# Mutating an antibody against a LytTR family regulator

The target is a LytTR family transcriptional regulator from Lacihabitans, or possibly one domain of it. The binding site combines a loop near its N-terminus with neighbouring strands and a little helix.

Target sequence: MALKNLHIIRNIELDPEDILMFESDVNYSLIWLQNGRKLTVAKTLKQISEIVKDAPFVRVNRQVMLNAFHVKCLGDNTNKQTVELNNGVKITFSRRRAADAQNYIQKYLIN

The binder is an antibody Fv, numbered sequentially along each chain.

Starting design: VH: QVQLQESGPGLVKPSETLSLTCSISGVSLDNRSWSWIRQSPGKGLEWIGYIVQEVIKKYNPSLKSRLTISVDTSKNQFSLKITSVTAADTAVYYCASQRVSDDTGIDYWGQGTPVTVSS VL: EIVLTQSPATLSVSPGGRASLSCRASQSVNNYLSWYQQKPGQAPRLVIYGASNRATDISPRFSGSRSGTDFNLTISRMQSGDFAVYFCQQDDSTPLTFGQGTKLEIK

Backbone model:
């Protein structure tokens, strides 16, 4: 799926494929990149969601909006309220968002 | 104390490759764009390109096919290569930096290094 | 590419006087315009960023303003160290571009 580059930071173009997730950090957000680097941006997740609304990002809890393209799997044998990203990071869905976020992510899983 | 220092040959023959290195001290490479900028009497200040977080690169379209910018984090250095140089590439070359997440302008500049392209 | 047009090319001001330098962008750059001071043999030095914010250790005699795509740098009570070349620069979008400069000299 070919997506437009994102302009979250002025004059910086980000390829959506390079972004694993956005994480809230008080008054800032962190952009987690696939190469292990992070960028700090002075925007809330709400502000970022408007910029990335046409790309496959989904809010999964208060602190995290993840890239559905980089999900390895949903849940595990003991806890269906989690998602694992391709880098091994596990994130817990908020109860309020779990159903909708899981349905969204399921569209992008290979199986 | 932050210092940016350009180094490289001051004279380059036409058709050869211009190579410069910027050594950085006193500041982290993280969350900053690292730019090359050149200045000549005929063209004034011209942005060449930048690198961000080792991987995000943009080049001035006027030079794009001839440029490489790279970073060596183990040495706290970033570099510029311009291939197939002509007299039009004669300039003073600056390395420079600004923060990516805040509006600060280009707050760090190297001293500048003159490069002449001549037979 | 966003073209920045500075005027005048040269401005003569008496010490103690007031200088007003203009920079016009060919399209909107929002507030992402900076001003730099450059003295002979030196690198540019950041003076104003974000159209109107003074850089660290810059005298309140320097002020920047914006009206649409028109930007101004004003220097009041000119001192000997203020006579230099001034450049505007936009970082709204790539390629980052500079104006051609205004030389501020002693009248």

Every structure and binding outcome here is computed, not measured. Each candidate is built on the best design so far and compared with it.

## Heavy-chain E to Y at position 54 and I to W at 56, light-chain S to Y at 93

Heavy-chain E54 forms a salt bridge with target R37, heavy-chain I56 rests against target L14, and light-chain S93 grazes target N11. Predicted binding under these mutations is impaired.

The new rings reach target R37, L14, L33, L39 and H7, but the R37 salt bridge disappears, as does one between heavy-chain K58 and target E13. Lost charge pairing may outweigh the packing, though no single mutation can be blamed.

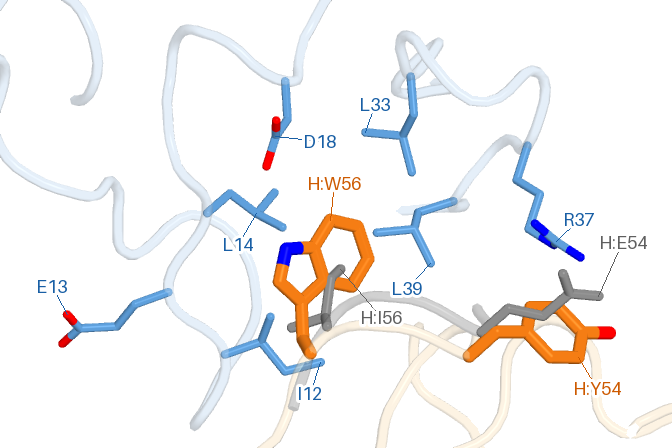
Heavy-chain I56W and E54Y near target L14, L33, R37 and L39, with old side chains gray, new ones orange and target residues blue. Throughout, dashed lines are the polar contacts of just the one model drawn; the discussion ignores those that don't recur across predictions.

## Heavy-chain V to F at position 100

V100, in CDR-H3, nestles against target I9 and I12. With phenylalanine in place, the binder is expected to bind far worse.

No reliable pose emerges, so there are no contacts to read. The ring may simply be too large for this hydrophobic spot.

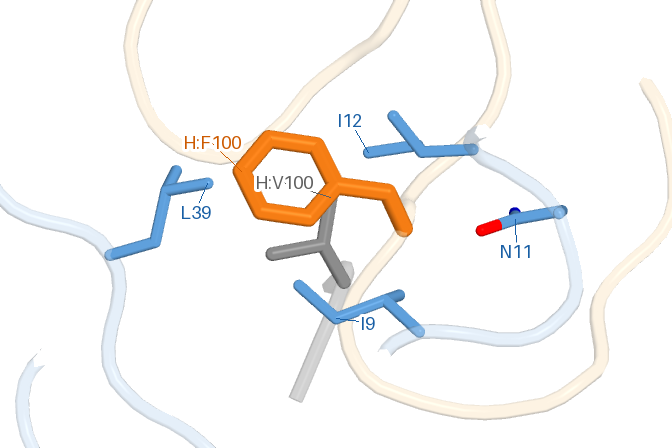
Heavy-chain V100F with target I9, I12 and L39.

## Heavy-chain N to H at position 31, V to I at 52 and I to L at 56

N31 hydrogen-bonds to the backbone of target T40, V52 skims target I12 and L39, and I56 meets target L14. With all three mutations installed, the candidate is predicted to be an inferior binder.

Its placement on the target is uncertain, and the effects of the three mutations cannot be separated.

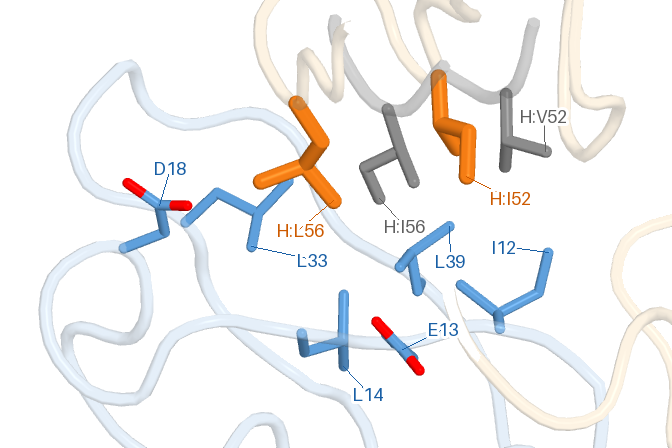
Heavy-chain I56L and V52I with target I12, L14 and L39.

## Heavy-chain S to W at position 101

Consider S101, a CDR-H3 residue lying against target T40. With tryptophan there, computed affinity is neither raised nor lowered.

W101 keeps that contact and adds a backbone hydrogen bond with target A42. There seems to be room for bulk but little reward, and the serine stays.

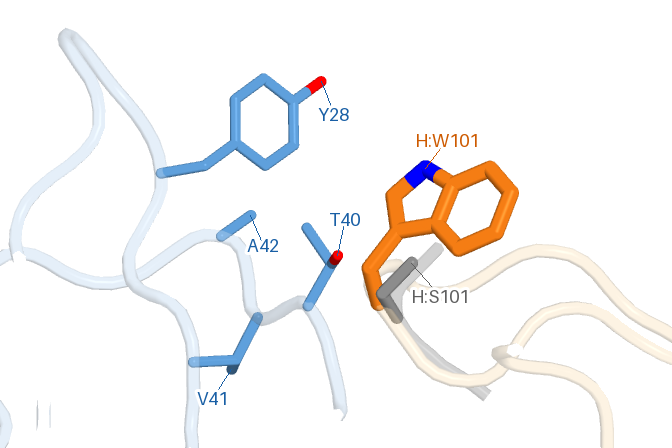
Heavy-chain S101W with target Y28, T40, V41 and A42.

## Light-chain Y to T at position 32

Y32, in CDR-L1, leans on target R10. Modelled binding under this mutation is preserved.

Threonine still touches R10, but the pose shifts. Heavy-chain Q53 and I56 reach target L33, while heavy-chain K58 loses its salt bridge to target E13. Gains and losses may cancel, and the mutation is not kept.

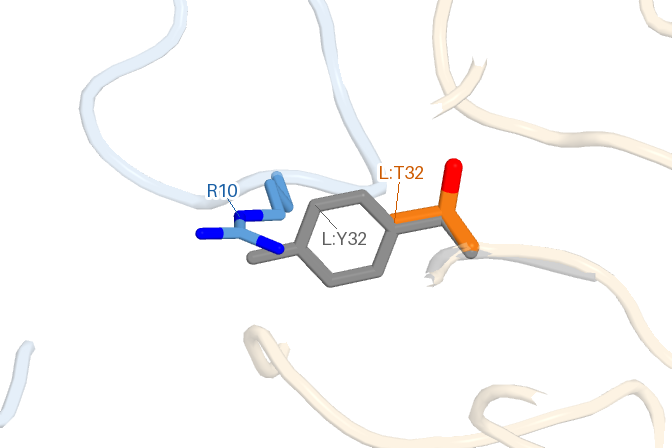
Light-chain Y32T beside target R10, with the old binder laid onto the new pose.

## Heavy-chain Y to E at position 50

Y50, in CDR-H2, hydrogen-bonds to the backbone of target N11. With glutamate in place, the prediction is much weaker binding.

The model cannot settle on a pose. Glutamate probably lacks the reach to replace tyrosine's hydroxyl, and it brings a charge that is costly to bury.

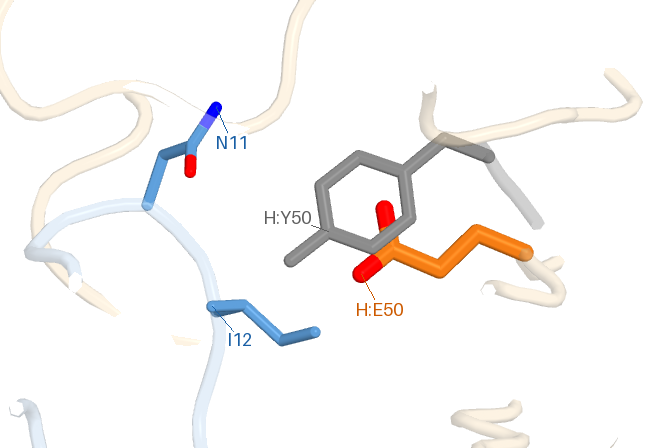
Heavy-chain Y50E with target N11 and I12.

## Heavy-chain V to L at position 55

V55, in CDR-H2, touches target N35. With leucine installed, the candidate is predicted to be a superior binder, and it becomes the best design so far.

L55 spans target D18, L33 and N35. Heavy-chain Q53 and I56 also reach L33, and heavy-chain Y50 gains a hydrogen bond to the backbone of target E13. The longer nonpolar side chain likely helps seat the loop around L33.

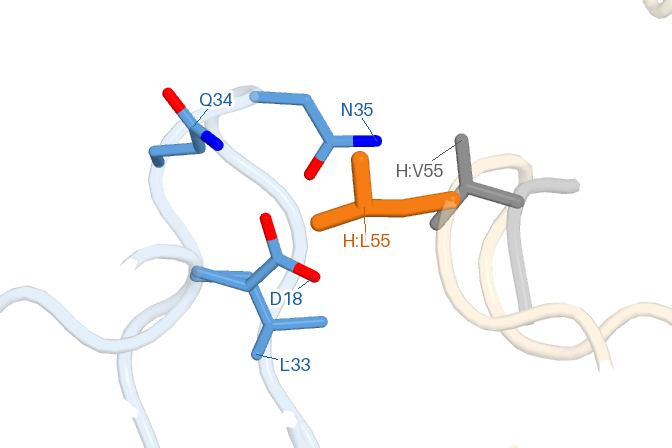
Heavy-chain V55L with target D18, L33 and N35.

## Heavy-chain V to F at position 100, alongside L55

Consider phenylalanine here in the updated design, where V100 contacts target L39. Computed affinity is sharply lowered.

This time there is a pose, with F100 against target I9, I12 and L39. Those contacts do not explain the drop, though a ring could touch more while fitting less comfortably.

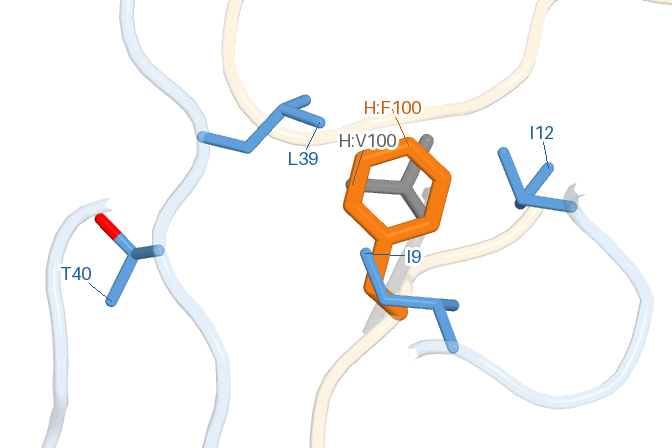
Heavy-chain V100F with target I9, I12, L39 and T40.

## Heavy-chain Q to E at position 53

Q53 lies against target L33, R37 and L39 and hydrogen-bonds with target N35 and the K38 backbone. Predicted binding under this mutation is essentially unchanged.

E53 gains a salt bridge with R37 but loses the K38 bond, as expected for a carboxylate that cannot donate a hydrogen. The trade looks even, and glutamine stays.

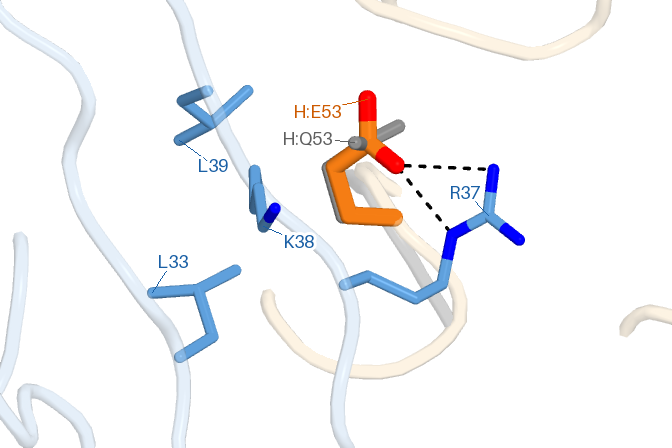
Heavy-chain Q53E with target L33, R37, K38 and L39.

## Light-chain T to D at position 94

T94, in CDR-L3, sits against target N11. With aspartate in place, the binder is expected to bind worse.

D94 lands close to target E13, and heavy-chain K58 no longer packs against that glutamate. Repulsion between the acids is the likely cause.

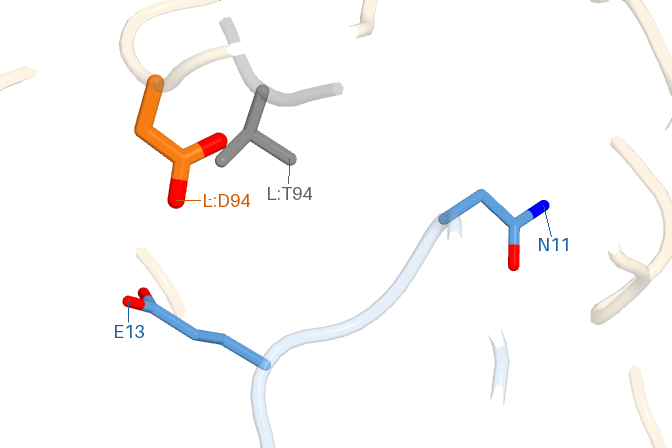
Light-chain T94D with target N11 and E13.

## Heavy-chain V to L at position 100

V100 rests on target L39 in the best design so far. With leucine installed, the model predicts an inferior binder.

L100 contacts target I12 instead, and heavy-chain T104 gains a hydrogen bond to target N11. Taken with phenylalanine, this suggests that side chains larger than valine fit poorly.

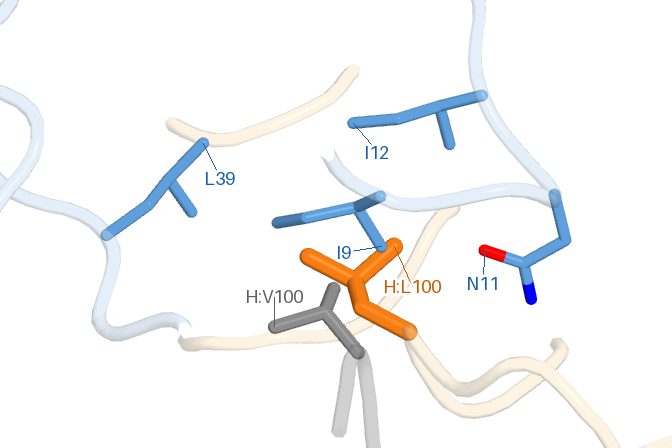
Heavy-chain V100L with target I9, I12 and L39.

## Heavy-chain L to E at position 55

Consider L55, which covers target D18, L33 and N35. With glutamate there, modelled affinity is lowered.

E55 hydrogen-bonds to N35 but sits near the like charge of D18, and neither it nor heavy-chain I56 holds on to L33. This patch appears to prefer a nonpolar partner to an acidic one.

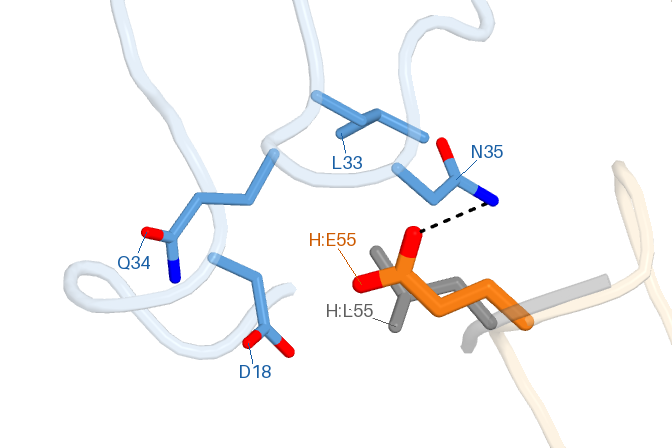
Heavy-chain L55E with target D18, L33 and N35.

## Heavy-chain Y to W at position 50, V to S at 52 and I to M at 56

Y50 hydrogen-bonds to the backbone of target N11 and E13, V52 meets target L39, and I56 meets target L14 and L33. Predicted binding under these mutations is severely impaired.

No dependable pose is found. Losing the tyrosine would fit the earlier glutamate result, but the other mutations may contribute too.

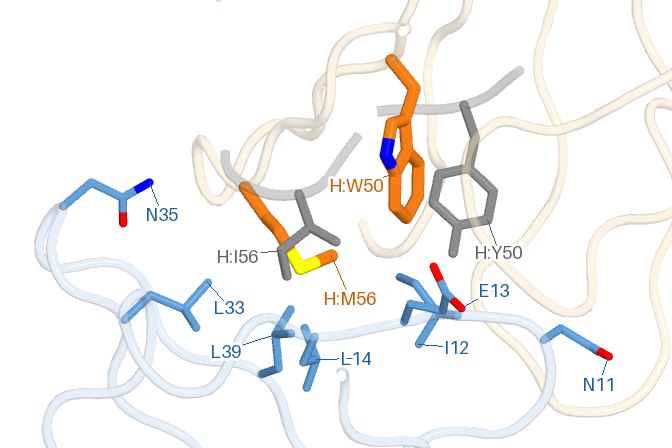
Heavy-chain I56M and Y50W with target N11, I12, E13, L14 and L33.

## Light-chain Y to F at position 32

Y32 still rests on target R10. With phenylalanine in place, the binder is expected to bind about the same.

F32 keeps the contact. Since threonine is also tolerated, neither hydroxyl nor ring seems essential. Tyrosine is retained.

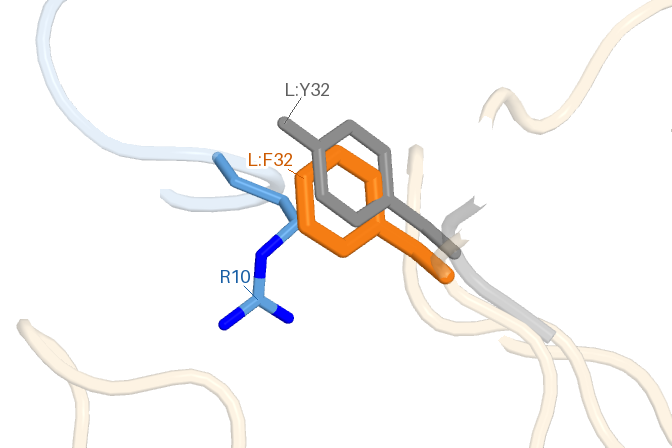
Light-chain Y32F beside target R10.

## Heavy-chain Q to W at position 53

Q53 contacts target L33, N35, R37, K38 and L39. With tryptophan installed, the candidate is predicted to be a superior binder, and it becomes the best design so far.

W53 lies against R37 and keeps a hydrogen bond to the K38 backbone, while heavy-chain framework residue T73 gains one to R37. Tryptophan offers arginine a broad aromatic face and, unlike glutamate, a hydrogen-bond donor. That pairing may explain the gain despite a narrower set of contacts.

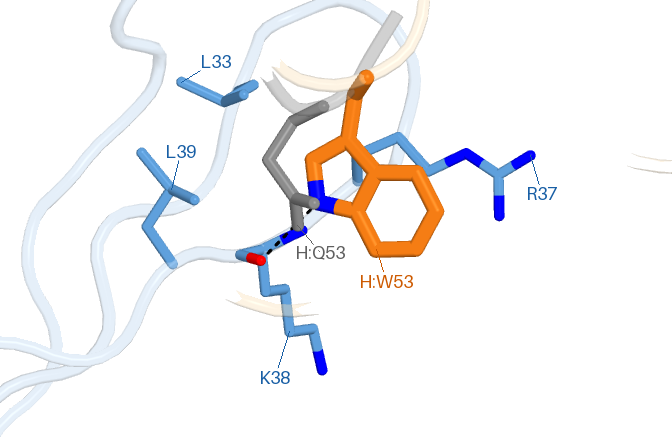
Heavy-chain Q53W with target L33, R37, K38 and L39.

## Heavy-chain V to T at position 100 and D to F at 102, light-chain Y to E at 32

Heavy-chain V100 now touches target I9 and I12, heavy-chain D102 engages target R10 and forms a salt bridge with target K43, and light-chain Y32 meets R10. With the three mutations together, computed affinity is neither raised nor lowered.

T100, similar in shape to valine, keeps both contacts. F102 makes no lasting contact, while E32 forms a salt bridge with R10. One charge pair may compensate for another, but the effects are not isolated. None is carried forward.

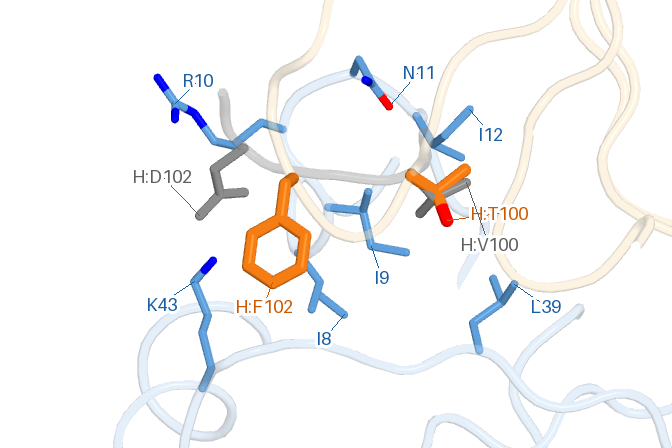
Heavy-chain V100T and D102F with target I9, R10, I12 and K43.

## Heavy-chain K to A at position 58, light-chain D to N at 91 and S to R at 93

Heavy-chain K58 forms a salt bridge with target E13. Light-chain D91 only brushes target R10 and N11, and light-chain S93 has no stable contact. Predicted binding under these mutations is improved, making this the best design so far.

A58 and R93 hardly reach the target, but N91 makes a backbone hydrogen bond to N11. Heavy-chain Y50 and light-chain T94 also gain contacts with N11, while heavy-chain R99 and S101 lose theirs. Light-chain D92 settles against R10. A better fit around this target loop may outweigh the lost salt bridge, though the credit belongs to the set.

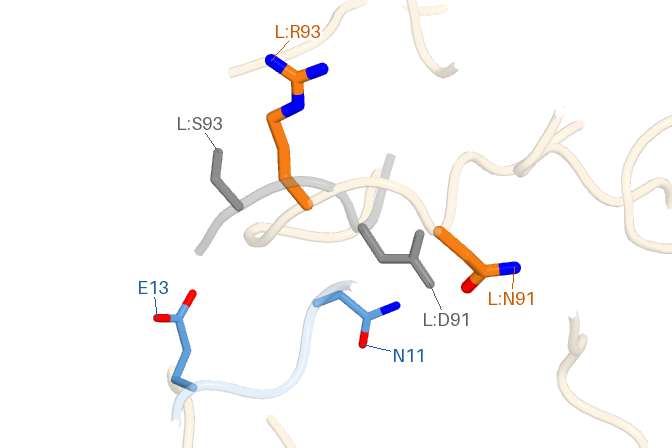
Light-chain D91N and S93R with target N11 and E13.

## Heavy-chain D to E at position 107

D107, in CDR-H3, makes no persistent contact with the target. With glutamate in place, the binder is expected to bind about the same.

E107 also stays clear of the target, which probably explains the neutral result, although light-chain Y32 picks up a hydrogen bond to target R10. The mutation is not kept.

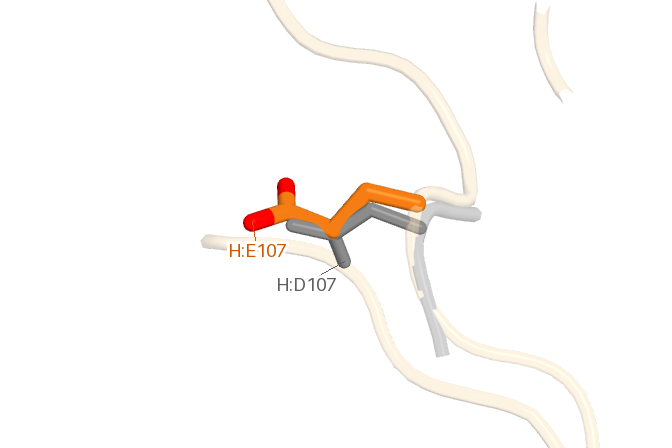
Heavy-chain D107E, with no target residue close enough to be drawn.

## The final design

The overall best carries heavy-chain W53, L55 and A58 with light-chain N91 and R93. It is predicted to bind far better than the starting design, with a confidently modelled interface.

Final sequence: VH: QVQLQESGPGLVKPSETLSLTCSISGVSLDNRSWSWIRQSPGKGLEWIGYIVWELIKAYNPSLKSRLTISVDTSKNQFSLKITSVTAADTAVYYCASQRVSDDTGIDYWGQGTPVTVSS VL: EIVLTQSPATLSVSPGGRASLSCRASQSVNNYLSWYQQKPGQAPRLVIYGASNRATDISPRFSGSRSGTDFNLTISRMQSGDFAVYFCQQNDRTPLTFGQGTKLEIK

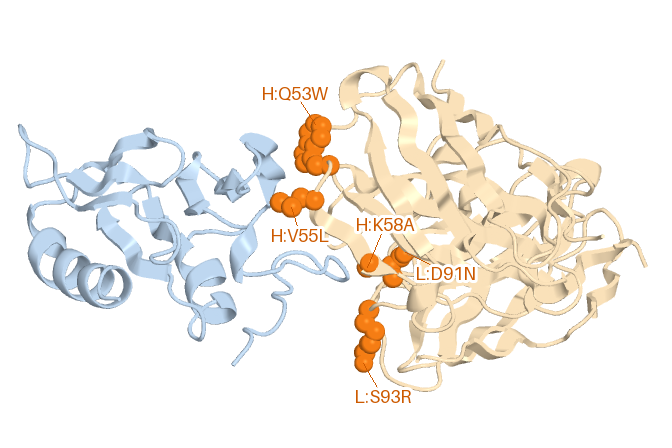
The whole final complex, with the target pale blue, the binder pale orange and side chains that differ from the start as orange spheres.

## What this target wants from a binder

The predictions favor a CDR-H2 that combines aromatic and aliphatic side chains. Tyrosine at heavy-chain 50 reaches the backbone of target N11 and E13, tryptophan at 53 meets target R37 and the K38 backbone, and leucine at 55 covers target L33. Heavy-chain V52, E54 and I56 complete this surface, pairing with target L39, R37 and L14 respectively, though they are only ever mutated in combination.

At heavy-chain 100, the predictions favor a small branched side chain against target I9 and I12. Around target R10 and N11, the preferred design uses heavy-chain D102 and light-chain N91, D92, T94 and L96. Light-chain 32 and heavy-chain 101 and 107 tolerate the substitutions tried.

The modelled results argue against enlarging heavy-chain 100, replacing heavy-chain Y50, or placing an acid at heavy-chain 55 or light-chain 94, where target D18 and E13 lie close. A new salt bridge or extra contact does not by itself raise predicted affinity, so each has to be weighed against what it displaces.